Client: What surface of the target, the thiamine biosynthesis protein ThiS from a Gammaproteobacteria bacterium, does this minibinder cover?

Target: MVLVEFTPNLEKHLACPTQEVEGSSVREVLQACCEQNPELRSYILDDQNRIRKHIAVFVDGVIITDKIQQSDKVKDKSVVYVAQALSGG

Starting binder: PSEDELFRQVDAALAELVLYPFGKRIHLSKKTAVGFLNVVLDELKNRGVSDKVIKSLYKRGVAAIDRHLKRMEELANQ

Predicted starting complex, target first:
């Protein structure tokens, strides 16, 4: 299982509790989160399923390098942290 | 918004990133925190913030990252 945590700034606008999901890549993990919480999808992904520019994703404290294919690997018991860079403008 | 208002938004996002995971023992490198700062600044640039202000916010943001990381390290070493 992979633990997925969201910043409190995201929680101001969306109920996004910490989730545990299966997956071996960032893409699989994020898709699983969006299946459990469909409202999350529009906040973190665009209509081409790319991670939005204002969203940062971290795996075990390291920012991912591939927002398009999201191929970064995750391990059992990894922590994925999803952060919104800005809440408003 | 003024540069100081923009910096407050940047600083809040950096503090949230660096300090919030503290109790969960997720350690972020300075390189990773700067990477996040660049994500924040790219969004501000997309919203029309001038390059001059972006450069100022970067310098201030790196200094803020240093302060937040130092505080986290001090708490971890108690």
């Amino acid at each position: 299982m992979v633990l997925v945590e969201f910043t409190p700034n995201l929680e101001k606008h969306l109920a996004c509790p910490t989730q545990e999901v299966e997956g071996s890549s960032v893409r699989e993990v994020l898709q699983a989160c969006c299946e459990q919480n469909p409202e999350l999808r529009s906040y973190i992904l665009d209509d081409q399923n790319r991670i939005r520019k204002h969203i940062a994703v971290f795996v075990d404290g390291v920012i991912i390098t591939d927002k398009i294919q999201q191929s970064d690997k995750v391990k059992d018991k990894s922590v994925v942290y999803v952060a919104q860079a800005l809440s408003g403008g | 918004p003024s540069e100081d208002e923009l910096f407050r938004q940047v600083d809040a996002a950096l503090a949230e990133l660096v300090l919030y995971p503290f109790g969960k023992r997720i350690h972020l490198s300075k390189k990773t925190a700067v990477g996040f700062l660049n994500v924040v600044l790219d969004e501000l640039k997309n919203r029309g913030v001038s390059d001059k202000v972006i450069k100022s916010l970067y310098k201030r943001g790196v200094a803020a990252i240093d302060r937040h990381l130092k505080r986290m390290e001090e708490l971890a070493n108690q």

Consultant: It covers a largely nonpolar face of strands and loops. The target's Ala56, Phe58 and Tyr81 lie on the strands, flanked by the loop around Gly61 and the tail carrying Ala85 and Leu86. The binder lays two helices and their connecting loop across it. All structures and binding effects here are inferred by computation, not observed.

Client: In the binder's second helix, Val39 only grazes the target's Lys53, His54, Lys67 and Ala85. What does Val39Ile do?

Consultant: The mutant ranks level with the start, which remains the running best. Isoleucine reaches the target's Ala56, but the extra methyl group brings no evident benefit.

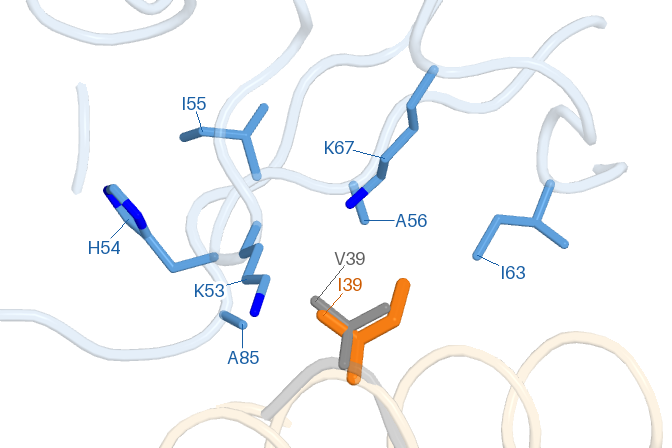
Val39Ile near the target's His54, Ala56 and Ala85, with the old side chain gray, the new one orange and target residues blue. These views use one predicted model apiece and draw its polar contacts as dashes; only those that persist from model to model count as bonds in the text.

Client: Asn46, on the same helix, brushes the target's Lys53. How about Asn46His?

Consultant: Predicted binding is essentially unchanged, so asparagine stays. Histidine finds no lasting partner, and the faint contact it replaces probably matters little.

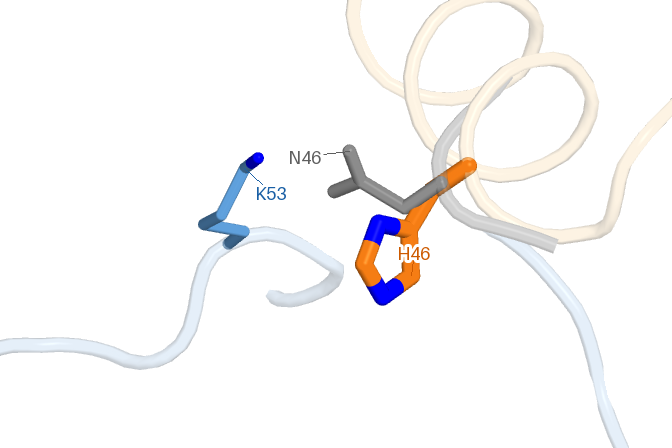
Asn46His beside the target's Lys53.

Client: The binder's loop rests Leu28 against the target's Gly61. And Leu28Ile?

Consultant: It ranks about the same and is left behind. Isoleucine also meets Gly61, suggesting that either branching pattern can cover this exposed backbone.

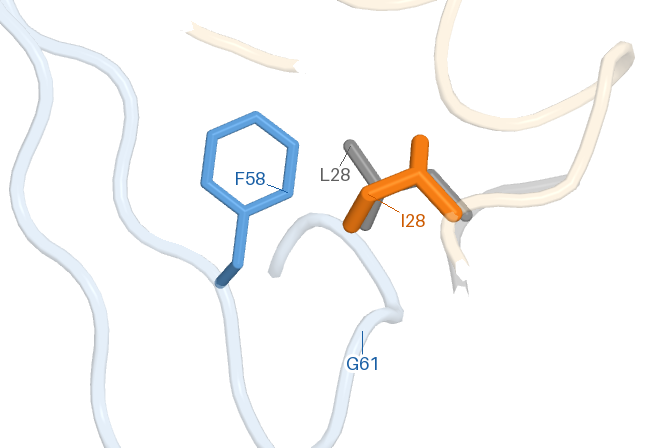
Leu28Ile with the target's Phe58 and Gly61.

Client: Thr32, in the second helix, touches the target's Phe58. What happens with Thr32Met?

Consultant: The ranking hardly moves, and threonine stays. Methionine touches both Phe58 and Gly61, but the binder's Leu28 loses Gly61 and its Tyr20 loses the target's Tyr81. Gains and losses may cancel.

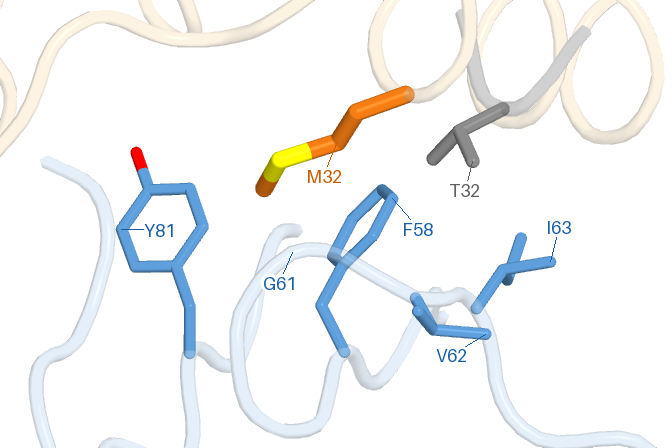
Thr32Met among the target's Phe58, Gly61, Val62 and Ile63.

Client: In the first helix, Ala13 just skims the target's Ala85. What about Ala13Gln?

Consultant: That is predicted to improve binding, and it becomes the running best. Glutamine lies against the target's Ala85 and Leu86 and hydrogen bonds to the Leu86 backbone. An extended tail leaves backbone groups available, which likely suits a long side chain with an amide tip. The gain comes even though the binder's Glu16 loses its contact with the target's Thr7 and its hydrogen bond to the Asn9 backbone.

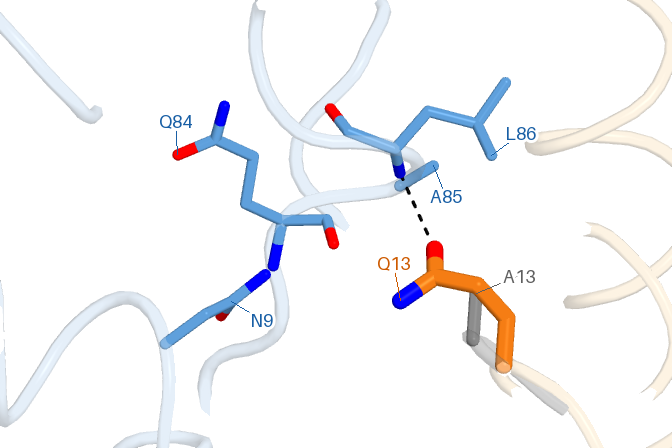
Ala13Gln with the target's Gln84, Ala85 and Leu86.

Client: The second helix sets Phe36 over the target's Ala56, Phe58 and Ala85. How does Phe36Ile fare?

Consultant: It ranks far lower, so phenylalanine stays. The mutant has no reliable predicted placement on the target. The two small alanines probably leave a hollow beside Phe58 that a broad ring fills and isoleucine cannot.

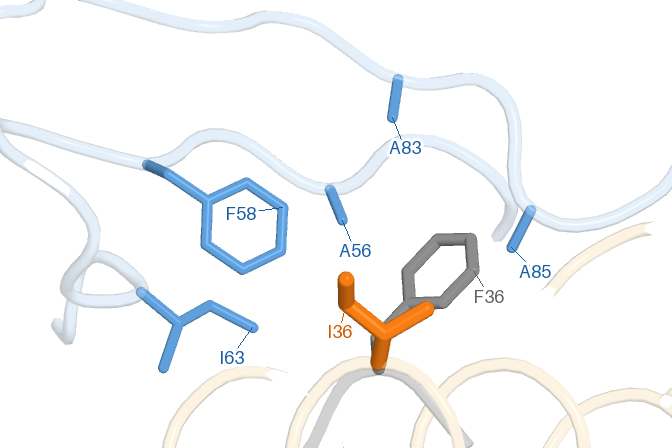
Phe36Ile over the target's Ala56, Phe58 and Ala85.

Client: Asp42, also in that helix, makes no consistent contact with the target. Does Asp42Glu change anything?

Consultant: Nothing appreciable in the ranking, and it is not kept. Glutamate carries the same charge a little farther out and still has no regular partner.

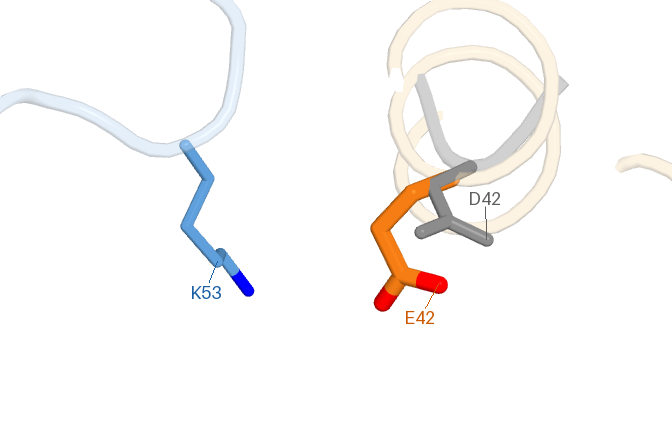
Asp42Glu with the target's Lys53.

Client: The binder's Leu28 touches the target's Gly61, and its Leu44, in the second helix, touches the target's Leu86. What if Leu28Gln and Leu44Gln come together?

Consultant: The pair is predicted to impair binding, and both leucines stay. How this mutant docks is uncertain, so new contacts cannot be described. Making two greasy side chains polar may weaken the interface or the binder's own core, but neither mutation can be singled out.

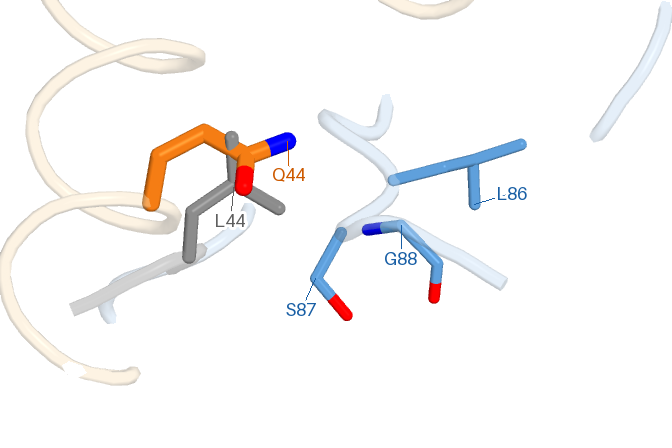
Leu44Gln near the target's Leu86, Ser87 and Gly88.

Client: At the end of the first helix, the backbone of Gly23 hydrogen bonds to the target's Glu5. And Gly23Val?

Consultant: This mutant ranks lower and is dropped. Valine has no stable contact with the target, and its neighbors shift. The binder's Pro21 replaces its Phe22 against the target's Tyr81, while its Lys24 and Thr32 reach the target's Glu5 and Gly61, respectively. Glycine may permit a backbone turn that valine resists.

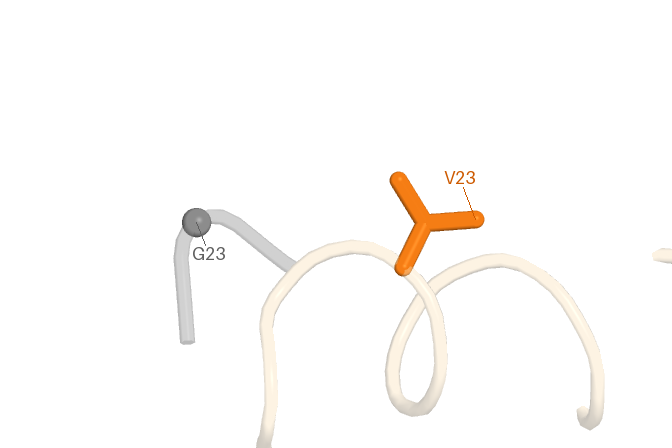
Gly23Val, with the old binder overlaid on the new pose and no target residue near enough to draw.

Client: Next door, Phe22 leans on the target's Tyr81 in the running best. What comes of Phe22Lys?

Consultant: Predicted binding is impaired, so Phe22 remains. Lysine does not settle against the target. A flexible, charged chain is presumably a poor substitute for a ring on this aromatic surface.

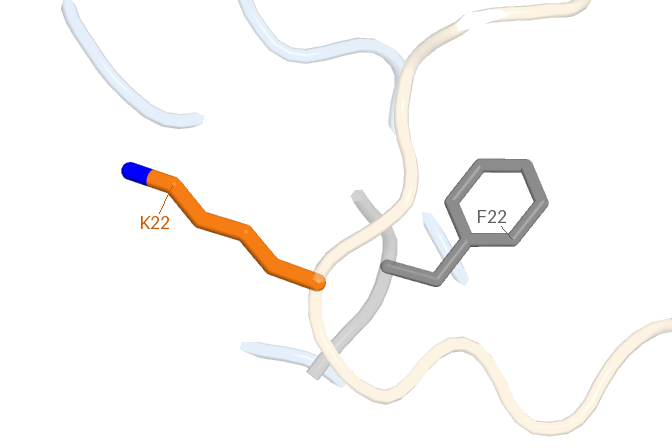
Phe22Lys, with the old binder superimposed on the new pose and no target residue close enough to show.

Client: The binder's Gln13 touches the target's Ala85 and Leu86 and bonds to the Leu86 backbone. How does Gln13Met compare?

Consultant: It ranks lower, and glutamine stays. No trustworthy arrangement of the complex emerges. Methionine has similar reach but no amide, which suggests that hydrogen bonding matters here beyond filling space.

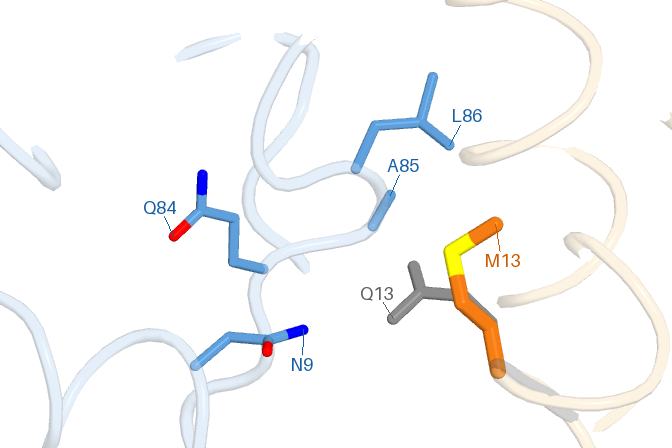
Gln13Met beside the target's Gln84, Ala85 and Leu86.

Client: In the running best, the binder's Thr32 contacts the target's Phe58, Val62 and Ile63 and hydrogen bonds to the Gly61 backbone. What about Thr32Asn?

Consultant: It ranks higher and joins Gln13 in the new running best. Asparagine hydrogen bonds to the backbones of both Gly61 and Ile63 while still touching Val62, and the binder's Leu28 gains contact with Phe58. A short polar group that can both donate and accept hydrogen bonds plausibly suits this loop's exposed backbone.

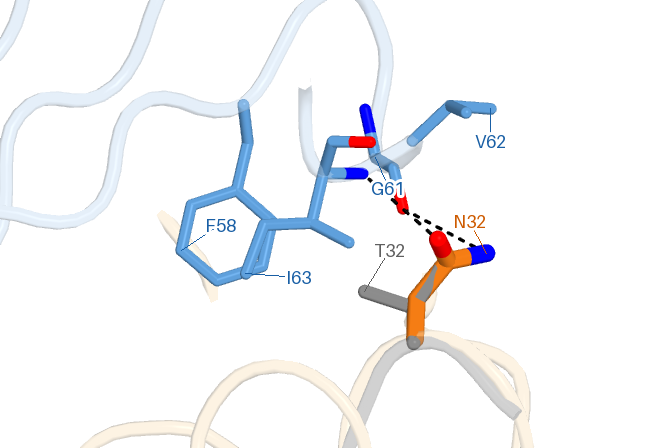
Thr32Asn against the target's Gly61, Val62 and Ile63.

Client: The binder's Leu28 now touches the target's Phe58 and Gly61, while Arg47, in the second helix, lies along the target's Leu86. What do Leu28Gln and Arg47Leu do together?

Consultant: They are predicted to impair binding severely, and neither is kept. Both new residues lack a dependable contact with the target, so cover is lost at two separate places. Leu28Gln appears in both double mutants that rank lower, which makes it suspect, but it is not assessed alone.

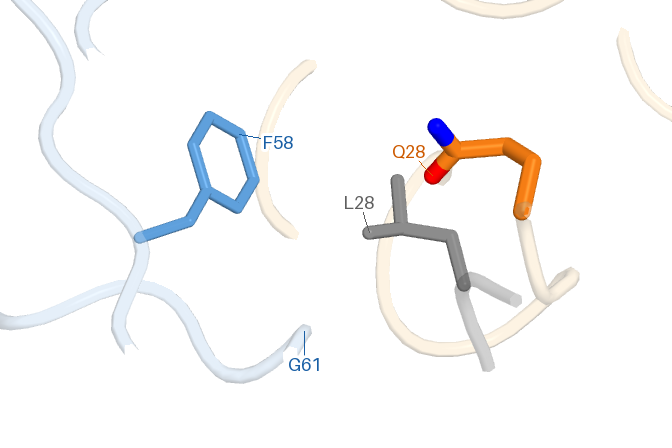
Leu28Gln near the target's Phe58 and Gly61.

Client: Val40, in the second helix, nestles against the target's Ala85 and Leu86. And Val40Ile?

Consultant: The two rank about equally, so valine stays. Isoleucine meets the same residues, and the site seems to tolerate the added bulk without rewarding it.

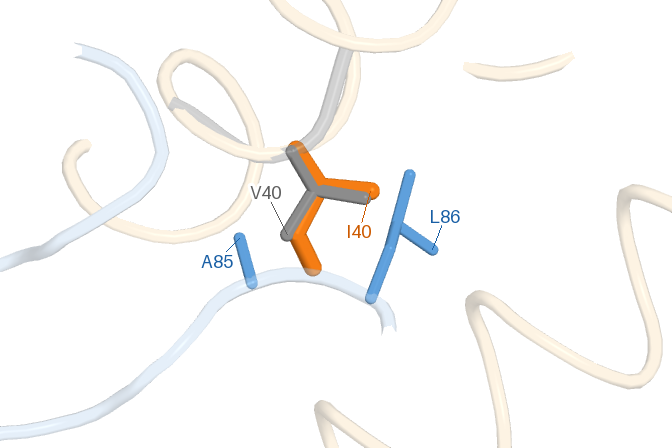
Val40Ile with the target's Ala85 and Leu86.

Client: The binder's Gln13 now bonds to the backbones of the target's Gln84 and Leu86, besides touching Ala85 and Leu86. What does Gln13Phe give?

Consultant: A mutant that ranks lower and is set aside. The ring contacts all three residues, and the binder's Tyr20 picks up the target's Pro8, but both hydrogen bonds disappear. Nonpolar contact apparently cannot replace them.

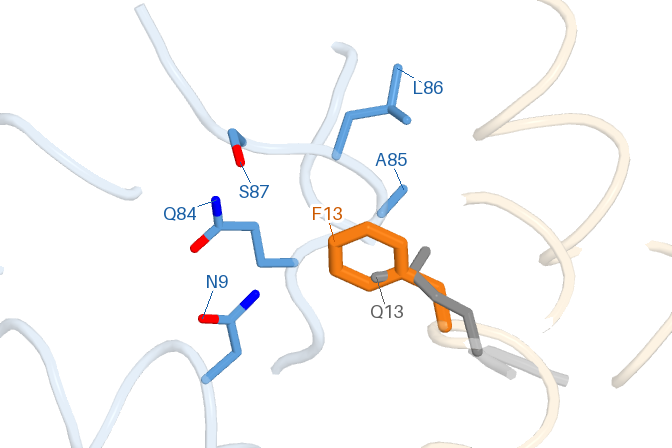
Gln13Phe alongside the target's Gln84, Ala85 and Leu86.

Client: And Gln13Tyr, replacing that same glutamine and its two backbone bonds?

Consultant: It too is predicted to impair binding, leaving Gln13 in place. Tyrosine touches the same three residues but bonds to the target's Ser87 backbone instead. The binder's Glu16, Tyr20 and Arg25 gain a hydrogen bond, a contact and a salt bridge with the target's Asn9, Pro8 and Glu5, respectively, while its Phe36 loses the target's Ala83. The position of glutamine's hydrogen bonds seems to matter more than having additional contacts.

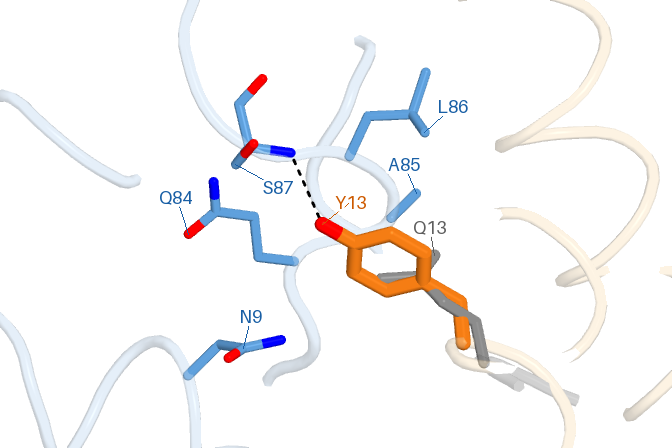
Gln13Tyr with the target's Gln84, Ala85, Leu86 and Ser87.

Client: Pro21, in the first helix, has no persistent contact with the target, and the binder's Asn46 only brushes the target's Lys53. What about Pro21Phe with Asn46Arg?

Consultant: This mutant ranks far higher, and both mutations enter the running best. Phenylalanine fits against the target's Phe58, Gly61 and Tyr81, and arginine lies along Lys53. The binder's Leu28 gives up Phe58 and Gly61, and its Asn32 loses the bond to Gly61. A ring meeting two target aromatics is an appealing explanation, and removing proline may help the helix, but the mutations come together, so neither can take the credit.

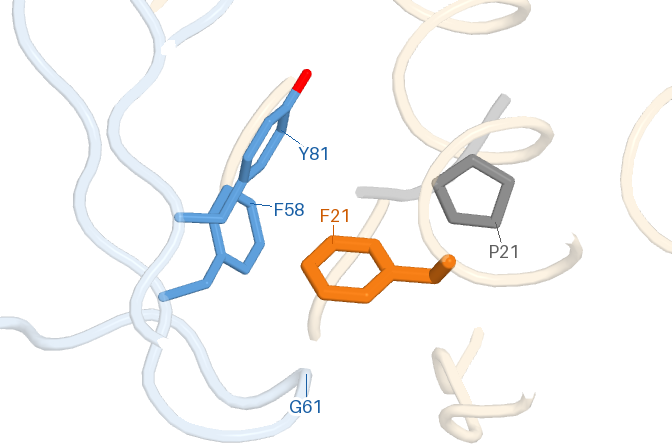
Pro21Phe among the target's Phe58, Gly61 and Tyr81.

Client: In the second helix, Glu43 touches the target's His54 and Leu86. How does Glu43Leu do?

Consultant: There is no clear change in rank, and glutamate stays. Leucine keeps both contacts and adds the target's Ala85. However, the binder's Arg47 leaves Leu86, and its Arg46 comes close to the like-charged Lys53 of the target, possibly offsetting any gain.

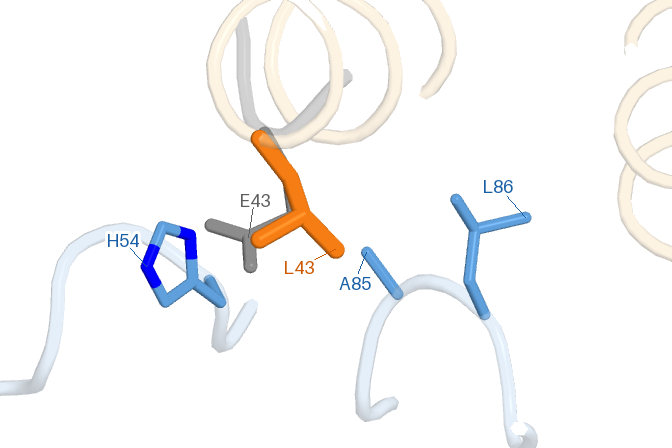
Glu43Leu beside the target's His54, Ala85 and Leu86.

Client: The binder's Asn32 now touches the target's Val62 and bonds to the Ile63 backbone. What about the reversal, Asn32Thr?

Consultant: It ranks about level, so asparagine is retained. Threonine contacts the target's Phe58, Val62 and Ile63 and bonds to the Gly61 and Ile63 backbones, while the binder's Arg47 gains a bond to the target's Ser87 backbone. Asparagine's earlier advantage seems to depend on its surroundings, since here threonine reaches both backbone sites.

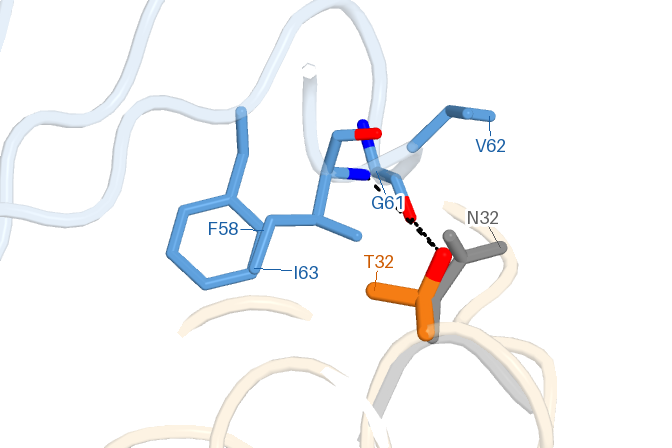
Asn32Thr with the target's Phe58, Gly61, Val62 and Ile63.

Client: Which design is best overall?

Consultant: The one carrying Ala13Gln, Pro21Phe, Thr32Asn and Asn46Arg. It ranks far higher than the start, and its interface is predicted with confidence.

Final binder: PSEDELFRQVDAQLAELVLYFFGKRIHLSKKNAVGFLNVVLDELKRRGVSDKVIKSLYKRGVAAIDRHLKRMEELANQ

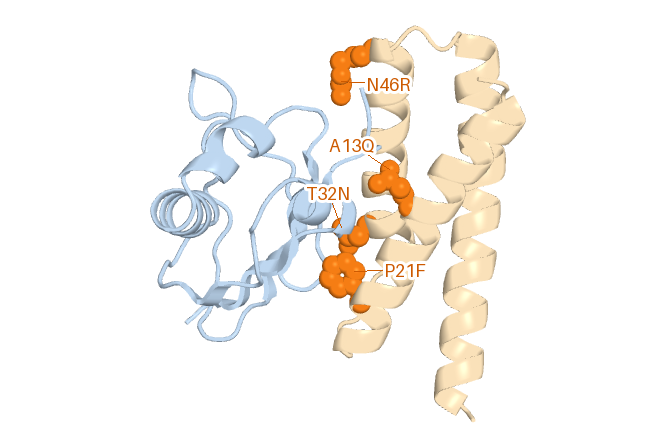
The whole final complex, with the target pale blue, the binder pale orange and side chains that differ from the start as orange spheres.

Client: So what does this target want from a binder?

Consultant: The predictions favor a nonpolar center bordered by hydrogen bonds to the target's backbone. The binder's Phe36 covers the target's Ala56, Phe58 and Ala83, and its Leu17, Tyr20 and Phe21 gather around the target's Tyr81, although Phe21 is only assessed together with Arg46. The binder's Val40, Leu44 and the long side chains at 43 and 47 surround the target's Leu86. At the edges, the predictions favor glutamine at binder position 13 for the backbone of the target's tail, and asparagine or threonine at 32 for the loop around the target's Ile63.

They disfavor isoleucine in place of the ring at binder position 36, methionine or aromatics at 13, lysine at 22 and valine at 23. Glutamine at 28 is also best avoided in combination with Leu44Gln or Arg47Leu. Conservative swaps at 28, 39, 40 and 42 offer little predicted gain.